# Substitutions in a minibinder against a putative antagonist protein

The target was a putative antagonist protein from Streptomycetaceae.

Target sequence: MPVMTDHTHGAAGTGRRADVETVRARGELDWEDAQDFGQRLAAALDRRPRLLVVDFAEVTFADSSVLHGLLVARRRMAEDGGRLVLAGPLRAAVRRLIDLAAAGSHLPVAPDMAAALRGDVPGSPV

Starting binder sequence: RIRVYVGEDEIIVEAEIENEEDRKELKRVTRDITLELADKGILPLLYFNPKGNTIHIVKRYPPN

The predicted pose of the binder on its target:
């Protein structure tokens, strides 16, 4: 399944850049999806947003290669002084896989896209 | 044809992929193993060797 990328840019040529990028994924993401997903994340990162929201609400499975790409993107965002936030709600199996992949490091998960955009991420230490 | 070998620190999935149905079966087996291990608190790391059609699944426990 192709990964949908959703930009929050305004259409006007005002000269202002959007500080928020969004990437949406859906369905079962296996190793064959990891390259495309990683490329979409990289494209969003190249725009150097202050906030990258990755919408996993419709994701039913993600293997370790996909999750690794997500963790790499989080690290790159942090190195640029920005943040990466997952938008849920996460399916239980997906949440478990993400918690394991983060290996005790924190990956912020908002309950939905609206909360992610507001910066409302429960249980996120700073 | 999918063969699964279970060791102490890894699971090796060997696949002879000749068509799309073989590929779909490999995806299903790999997903099922991943979910089963996740239920036990283990995240497998997948290494896919296209020349050998072998996926190495390395067990990894979460930190403390």
């Amino acid at each position: 399944m192709p990964v949908m990328t959703d930009h929050t840019h305004g259409a006007a040529g005002t000269g202002r850049r959007a500080d928020v990028e969004t990437v949406r994924a859906r369905g079962e993401l296996d190793w064959e999806d990891a390259q495309d997903f990683g490329q979409r994340l990289a494209a969003a990162l190249d725009r150097r947003p202050r906030l990258l929201v990755v919408d996993f609400a419709e994701v039913t499975f993600a293997d370790s290669s996909v999750l690794h790409g997500l963790l790499v993107a989080r690290r790159r965002m942090a190195e640029d002084g920005g943040r990466l936030v997952l938008a849920g709600p996460l399916r239980a199996a997906v949440r478990r896989l993400i918690d394991l992949a983060a290996a005790g490091s924190h990956l912020p998960v908002a309950p939905d896209m609206a909360a992610a955009l507001r910066g409302d991420v429960p249980g996120s230490p700073v | 044809r999918i063969r699964v070998y279970v060791g102490e620190d890894e699971i090796i999935v060997e696949a002879e992929i000749e068509n799309e149905e073989d590929r779909k079966e490999l995806k299903r087996v790999t997903r099922d193993i991943t979910l089963e291990l996740a239920d036990k608190g283990i995240l497998p790391l997948l290494y896919f060797n296209p020349k050998g059609n072998t996926i190495h699944i390395v067990k990894r426990y979460p930190p403390n």

All structures and outcomes described here were computed, not measured, and real binding may differ from these predictions.

## 1. P63->V

Binder P63 lay in a loop at the end of the chain and only grazed target G104. With valine in its place, the modelled interaction was about as strong as before, and the starting design remained the parent. The valine made an equally faint contact with target A103, so the position was probably too peripheral for this exchange to matter.

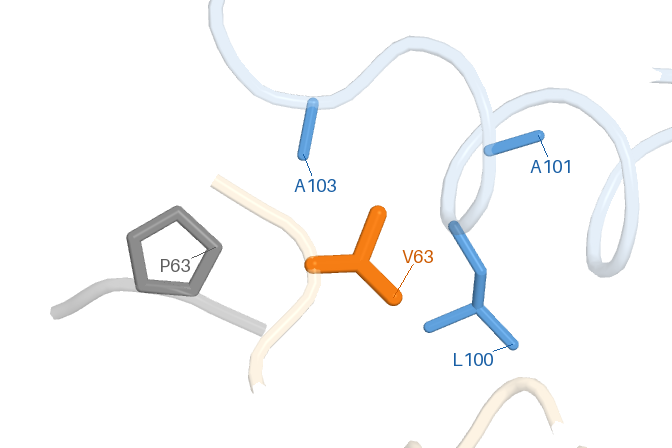
P63->V near target L100, A101 and A103, with the old binder laid onto the new pose, the old side chain in gray, the new one in orange and target residues in blue. Only one of the repeated predictions is pictured each time, with dashes for its possible hydrogen bonds; only those that persist from model to model count as bonds in the text.

## 2. I42->V

This substitution shortened a binder loop residue that had marginal contact with target L100. By the model, the variant was neither more nor less likely to bind, and it was not carried forward. Valine brushed the same leucine, which suggests that the extra carbon of isoleucine had contributed little.

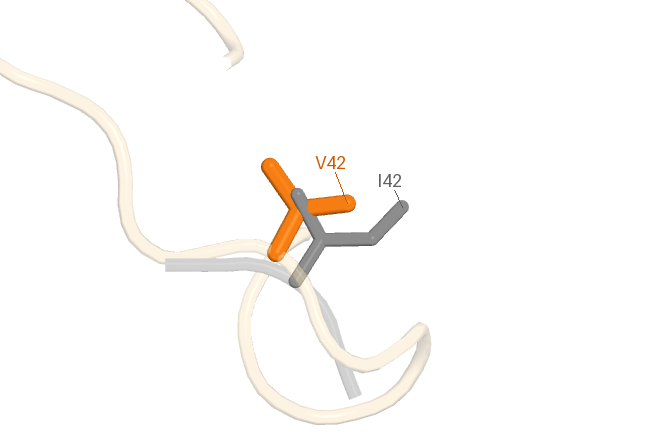
I42->V, with no target residue close enough to be drawn.

## 3. R23->N

In the binder's helix, R23 rested against target E32 and formed a salt bridge with it. The shorter, neutral asparagine left the predicted stability of the complex essentially unchanged, and the parent was retained. The salt bridge was gone, and N23 scarcely reached the glutamate. Ion pairs exposed to water often yield little net energy, which may explain why this one could be spared.

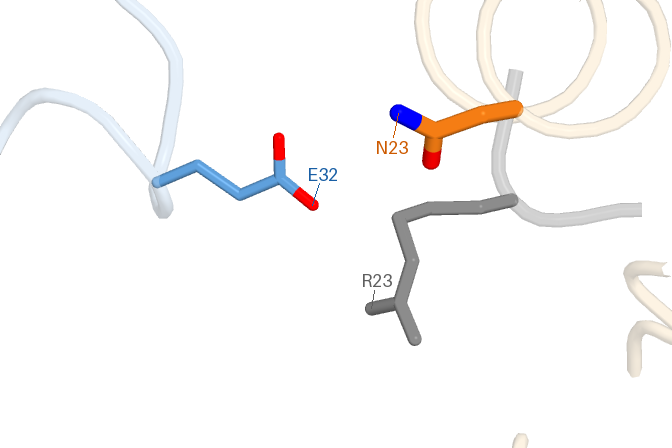
R23->N beside target E32.

## 4. L46->H

L46, in the binder's third strand, lay against target D63 and made a backbone hydrogen bond to target S64. The histidine variant was a comparable predicted binder and did not replace the parent. Histidine preserved both interactions, although binder A38 no longer packed against target L97. The position evidently did not require leucine, perhaps because a backbone hydrogen bond can survive a change of side chain.

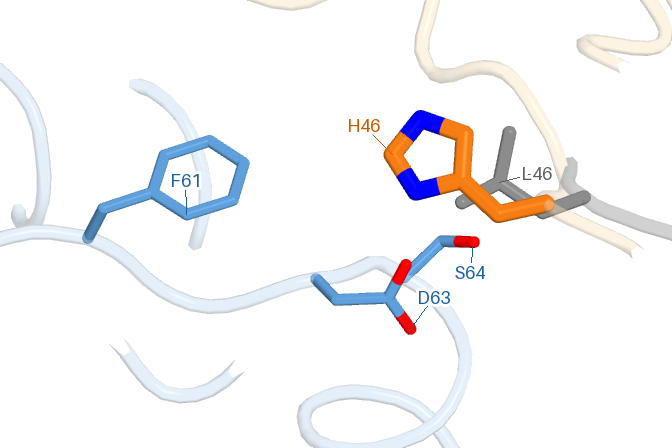
L46->H with target F61, D63 and S64.

## 5. T34->V

T34 in the binder's helix touched target F61, and valine offered nearly the same shape with a methyl group in place of the hydroxyl. The modelled interaction held steady, so threonine stayed. Valine still met the phenylalanine, while binder K27 lost its packing against target E32. Shape seemed to matter more than polarity at position 34.

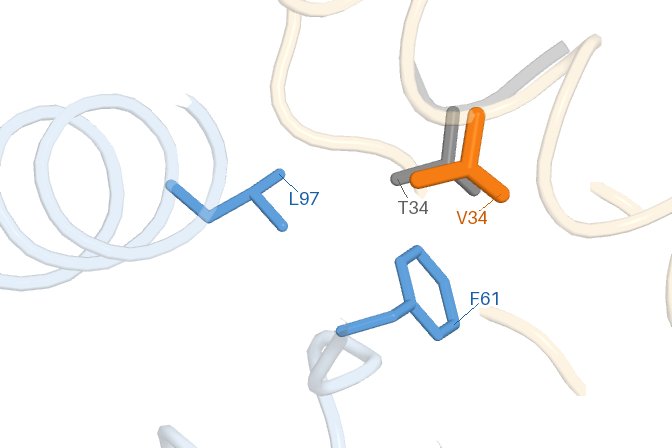
T34->V with target F61 and L97.

## 6. L46->V

Binder L46, with its packing against target D63 and backbone hydrogen bond to target S64, was next exchanged for a smaller, β-branched residue. The substitution was predicted to stabilize the complex, and this variant became the parent.

V46 kept the hydrogen bond but gave up the packing against D63, and binder A38 eased away from target L97. These contacts do not explain the gain. Valine favors β-strands more than leucine or histidine does, so it may have steadied the backbone that bonded to the target.

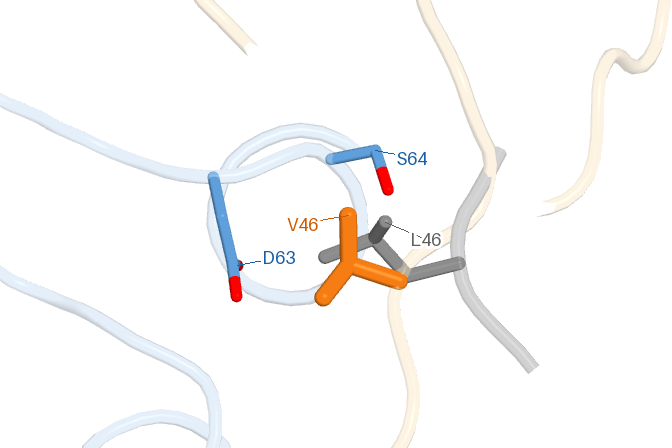
L46->V with target D63 and S64.

## 7. F48->P

Farther along the same binder strand, F48 leaned on target W31. Proline at this position made the design more likely to bind, by the model, and was carried forward alongside V46.

P48 also packed against the tryptophan, so the contact did not need a large aromatic partner. Proline rings often sit well on aromatic faces, and proline restricts the motion of its own backbone. Either property could have helped.

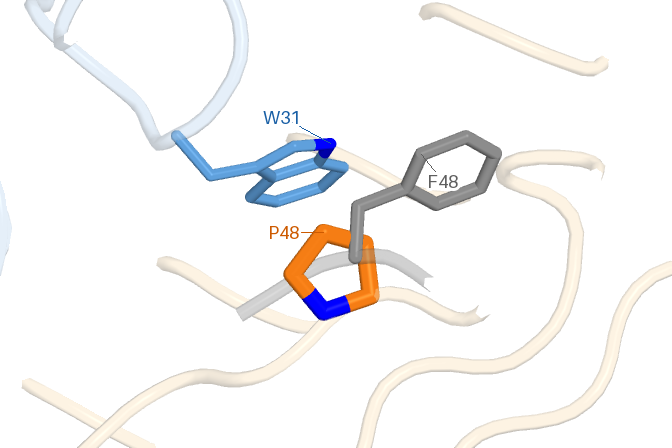
F48->P beside target W31.

## 8. K27->M

K27 in the binder's helix lay along target D30, W31 and E32, forming salt bridges with both acidic residues. When it was replaced by methionine, which is similar in length but uncharged, the modelled interaction became much weaker. The parent kept its lysine.

Methionine touched the same target residues but could not form the salt bridges. Because the packing survived, loss of the positive charge was the likeliest cause.

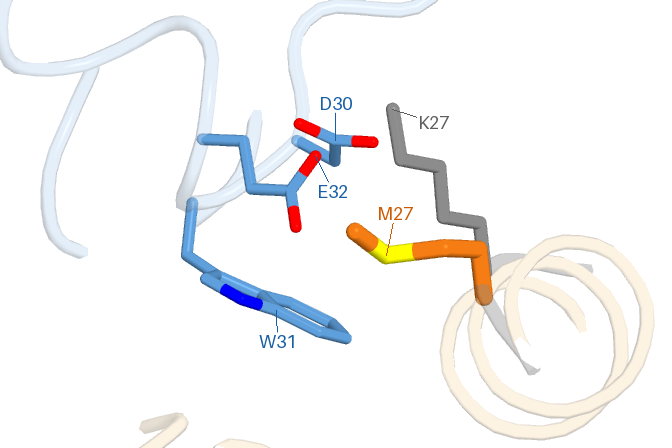
K27->M with target D30, W31 and E32.

## 9. K27->Y

The same binder lysine, paired with target D30 and E32, was then changed to tyrosine. This variant was a far poorer predicted binder than the parent and was set aside.

Tyrosine formed a hydrogen bond to target E28 and packed against target E28, D30, W31 and F61. The lysine's salt bridges disappeared, as did the one between binder R23 and target E32. As with methionine, neutral contacts apparently could not replace a positive charge beside this acidic patch.

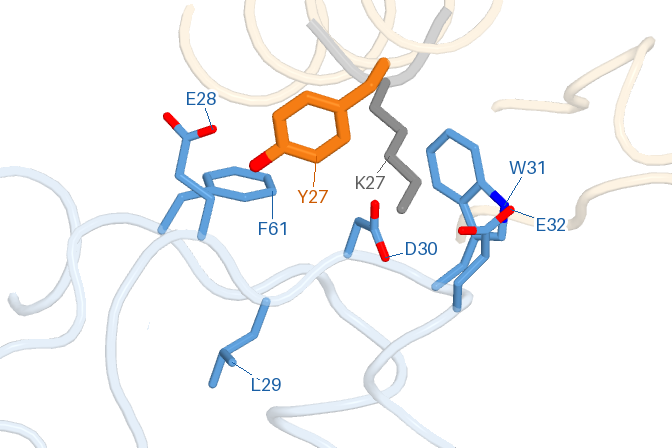
K27->Y with target E28, L29, D30, W31, E32 and F61.

## 10. R60->F

R60 belonged to the binder's fourth strand and had no consistent contact with the target. Phenylalanine there was predicted to destabilize the complex, and arginine was retained. The new ring made no lasting target contact either, so the interface offers no explanation. Trading a charged side chain for a hydrophobic one may have affected the binder's own fold.

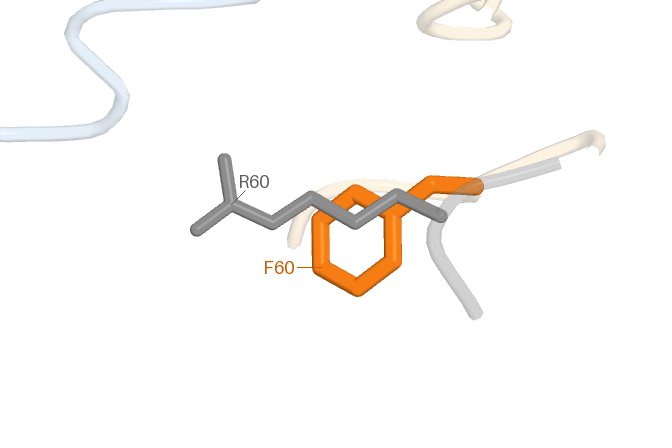
R60->F, with the old binder laid onto the new pose and no target residue near enough to be drawn.

## 11. A38->Q

A38 in the binder's helix only skimmed target R96, L97 and L100 in the parent. With the longer, polar glutamine, the modelled interaction became much stronger. The variant, now carrying Q38, V46 and P48, became the parent.

Q38 formed a hydrogen bond to the backbone of target A93, made a backbone hydrogen bond to target R96, and packed against target L97 and L100. Glutamine probably spanned a gap that alanine had left, laying its methylene groups on the leucines while its amide found a polar partner.

The surrounding contacts shifted too. Binder V46 gained packing against target D63, whereas binder T34 lost its packing with target F61, binder D39 its salt bridge to target R96, and binder P44 its backbone hydrogen bond to target S64. The new hold on the target helix appeared to outweigh these losses.

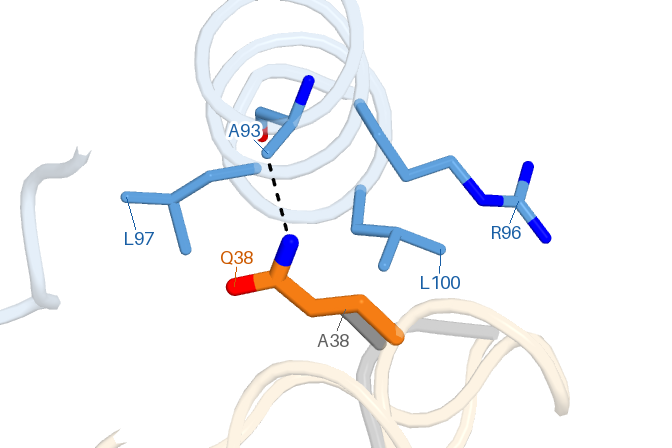
A38->Q with target A93, R96, L97 and L100.

## 12. I55->Y

From the binder's fourth strand, I55 pressed against target W31. Substituting tyrosine made the design far less likely to bind, by the model, and the parent stood.

Y55 still touched the tryptophan and added a hydrogen bond to target E32, and the interactions of binder D39 with target R96 and binder P44 with target S64 returned. However, binder L26 lost its packing with target W31, binder K27 its packing with target D30, and binder Q38 its hydrogen bond to target A93. The larger ring may have crowded the tryptophan and shifted the binder as a whole.

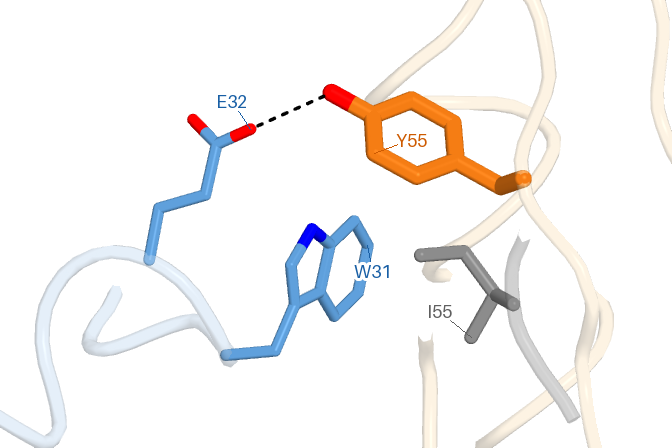
I55->Y with target W31 and E32.

## 13. T30->R

T30 in the binder's helix was in light contact with target W31 in the parent. Arginine was predicted to destabilize the complex severely and was not kept.

R30 formed salt bridges with target E28 and D63 and packed against target W31, F61 and D63. Meanwhile, packing was lost between binder L26 and target W31 and between binder K27 and target E32. Fitting a long, charged side chain into the middle of the interface probably cost more, in lost hydration and displaced neighbors, than the salt bridges returned.

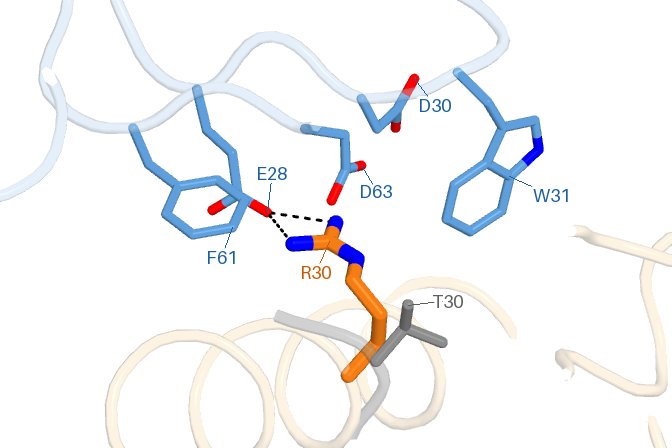
T30->R with target E28, D30, W31, F61 and D63.

## 14. I42->W

Binder I42, still at the fringe of target L100, was enlarged to tryptophan. The result was a poorer predicted binder, so isoleucine remained.

Tryptophan had no more than a glancing contact with the leucine. Elsewhere, binder T34, P62 and P63 gained packing against target F61, L100 and A101, respectively, which does not account for the decline. Since valine had been tolerated, the loop may have had room for a modest aliphatic residue but not for a bulky ring.

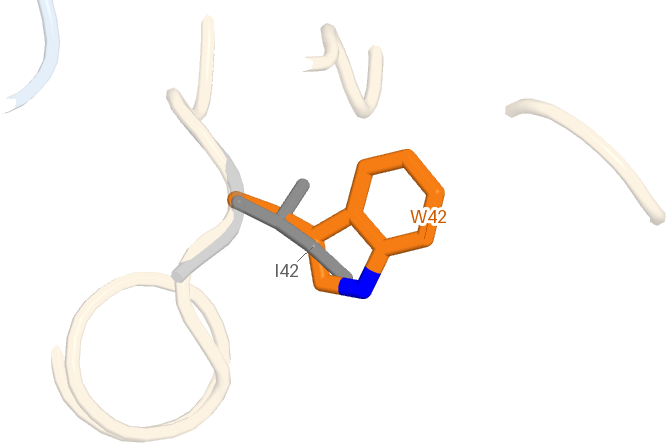
I42->W, with no target residue close enough to be shown.

## 15. L35->Q

L35 in the binder's helix made a hydrophobic contact with target F61. Changing it to glutamine greatly weakened the modelled interaction, and the parent was unchanged.

Q35 still lay against the phenylalanine, and binder P44 regained its backbone hydrogen bond to target S64. The likely difficulty was a polar amide on a nonpolar surface. Unlike binder Q38, this glutamine found no hydrogen bond on the target to repay the loss of water.

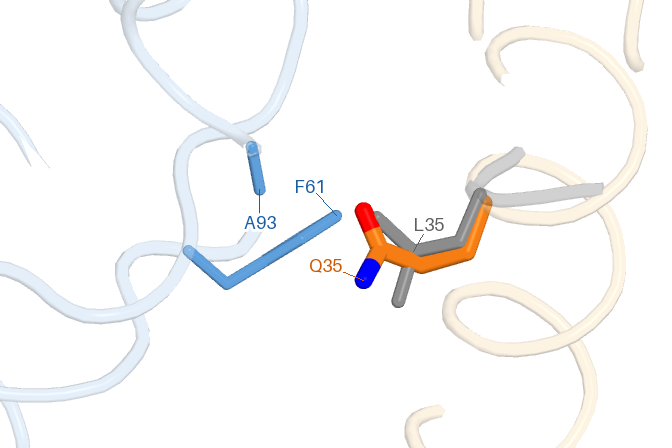
L35->Q with target F61 and A93.

## 16. K27->R

In the parent, binder K27 packed against target D30 and E32 and formed salt bridges with them. Arginine, which carries the same charge on a broader group, gave a better predicted binder and was adopted.

R27 retained those salt bridges, added another to target D33, and packed against target W31 and E32. Its longer reach and flat guanidinium group probably let it engage more of the acidic patch. This reading also fits methionine and tyrosine, which both lacked the charge.

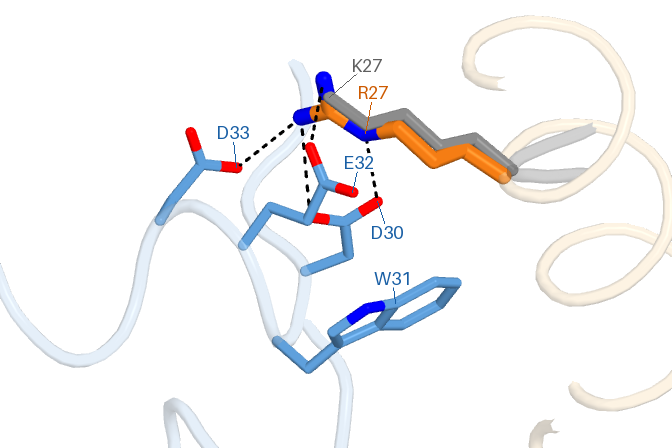
K27->R with target D30, W31, E32 and D33.

## The resulting design

The best design combined K27->R, A38->Q, L46->V and F48->P. It was a far better predicted binder than the starting design, and its interface was modelled with confidence.

Final binder sequence: RIRVYVGEDEIIVEAEIENEEDRKELRRVTRDITLELQDKGILPLVYPNPKGNTIHIVKRYPPN

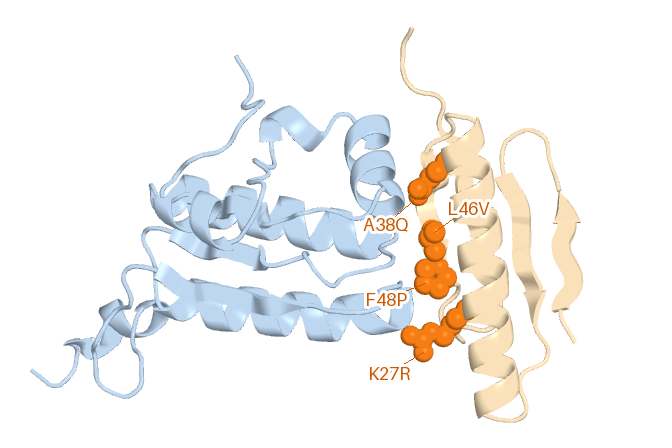
The whole final complex, with the target in pale blue, the binder in pale orange and the side chains that differ from the start as orange spheres.

## What the predictions favor for this target

The predictions favored a positive charge at binder position 27, preferably arginine, facing target D30, E32 and D33. The charge at binder position 23 was dispensable. Against the target helix bearing A93, R96, L97 and L100, they favored glutamine at binder position 38, which combined packing with hydrogen bonding.

The target's aromatic residues were best served by nonpolar or compact partners. Binder L26, T30, V46, P48 and I55 surrounded target W31, and binder L35 covered target F61. Valine was also the preferred residue of those tried at position 46, which made the backbone hydrogen bond to target S64. Binder R31 paired with target E28 and binder L43 met target L100 and A101, although these positions, like 26, were never varied.

The predictions argued against a neutral residue at binder position 27, a polar one at 35, bulky replacements at 30, 42 and 55, and phenylalanine at 60. Added salt bridges and hydrogen bonds did not by themselves improve predicted binding, particularly when they came at the expense of the packing around target W31.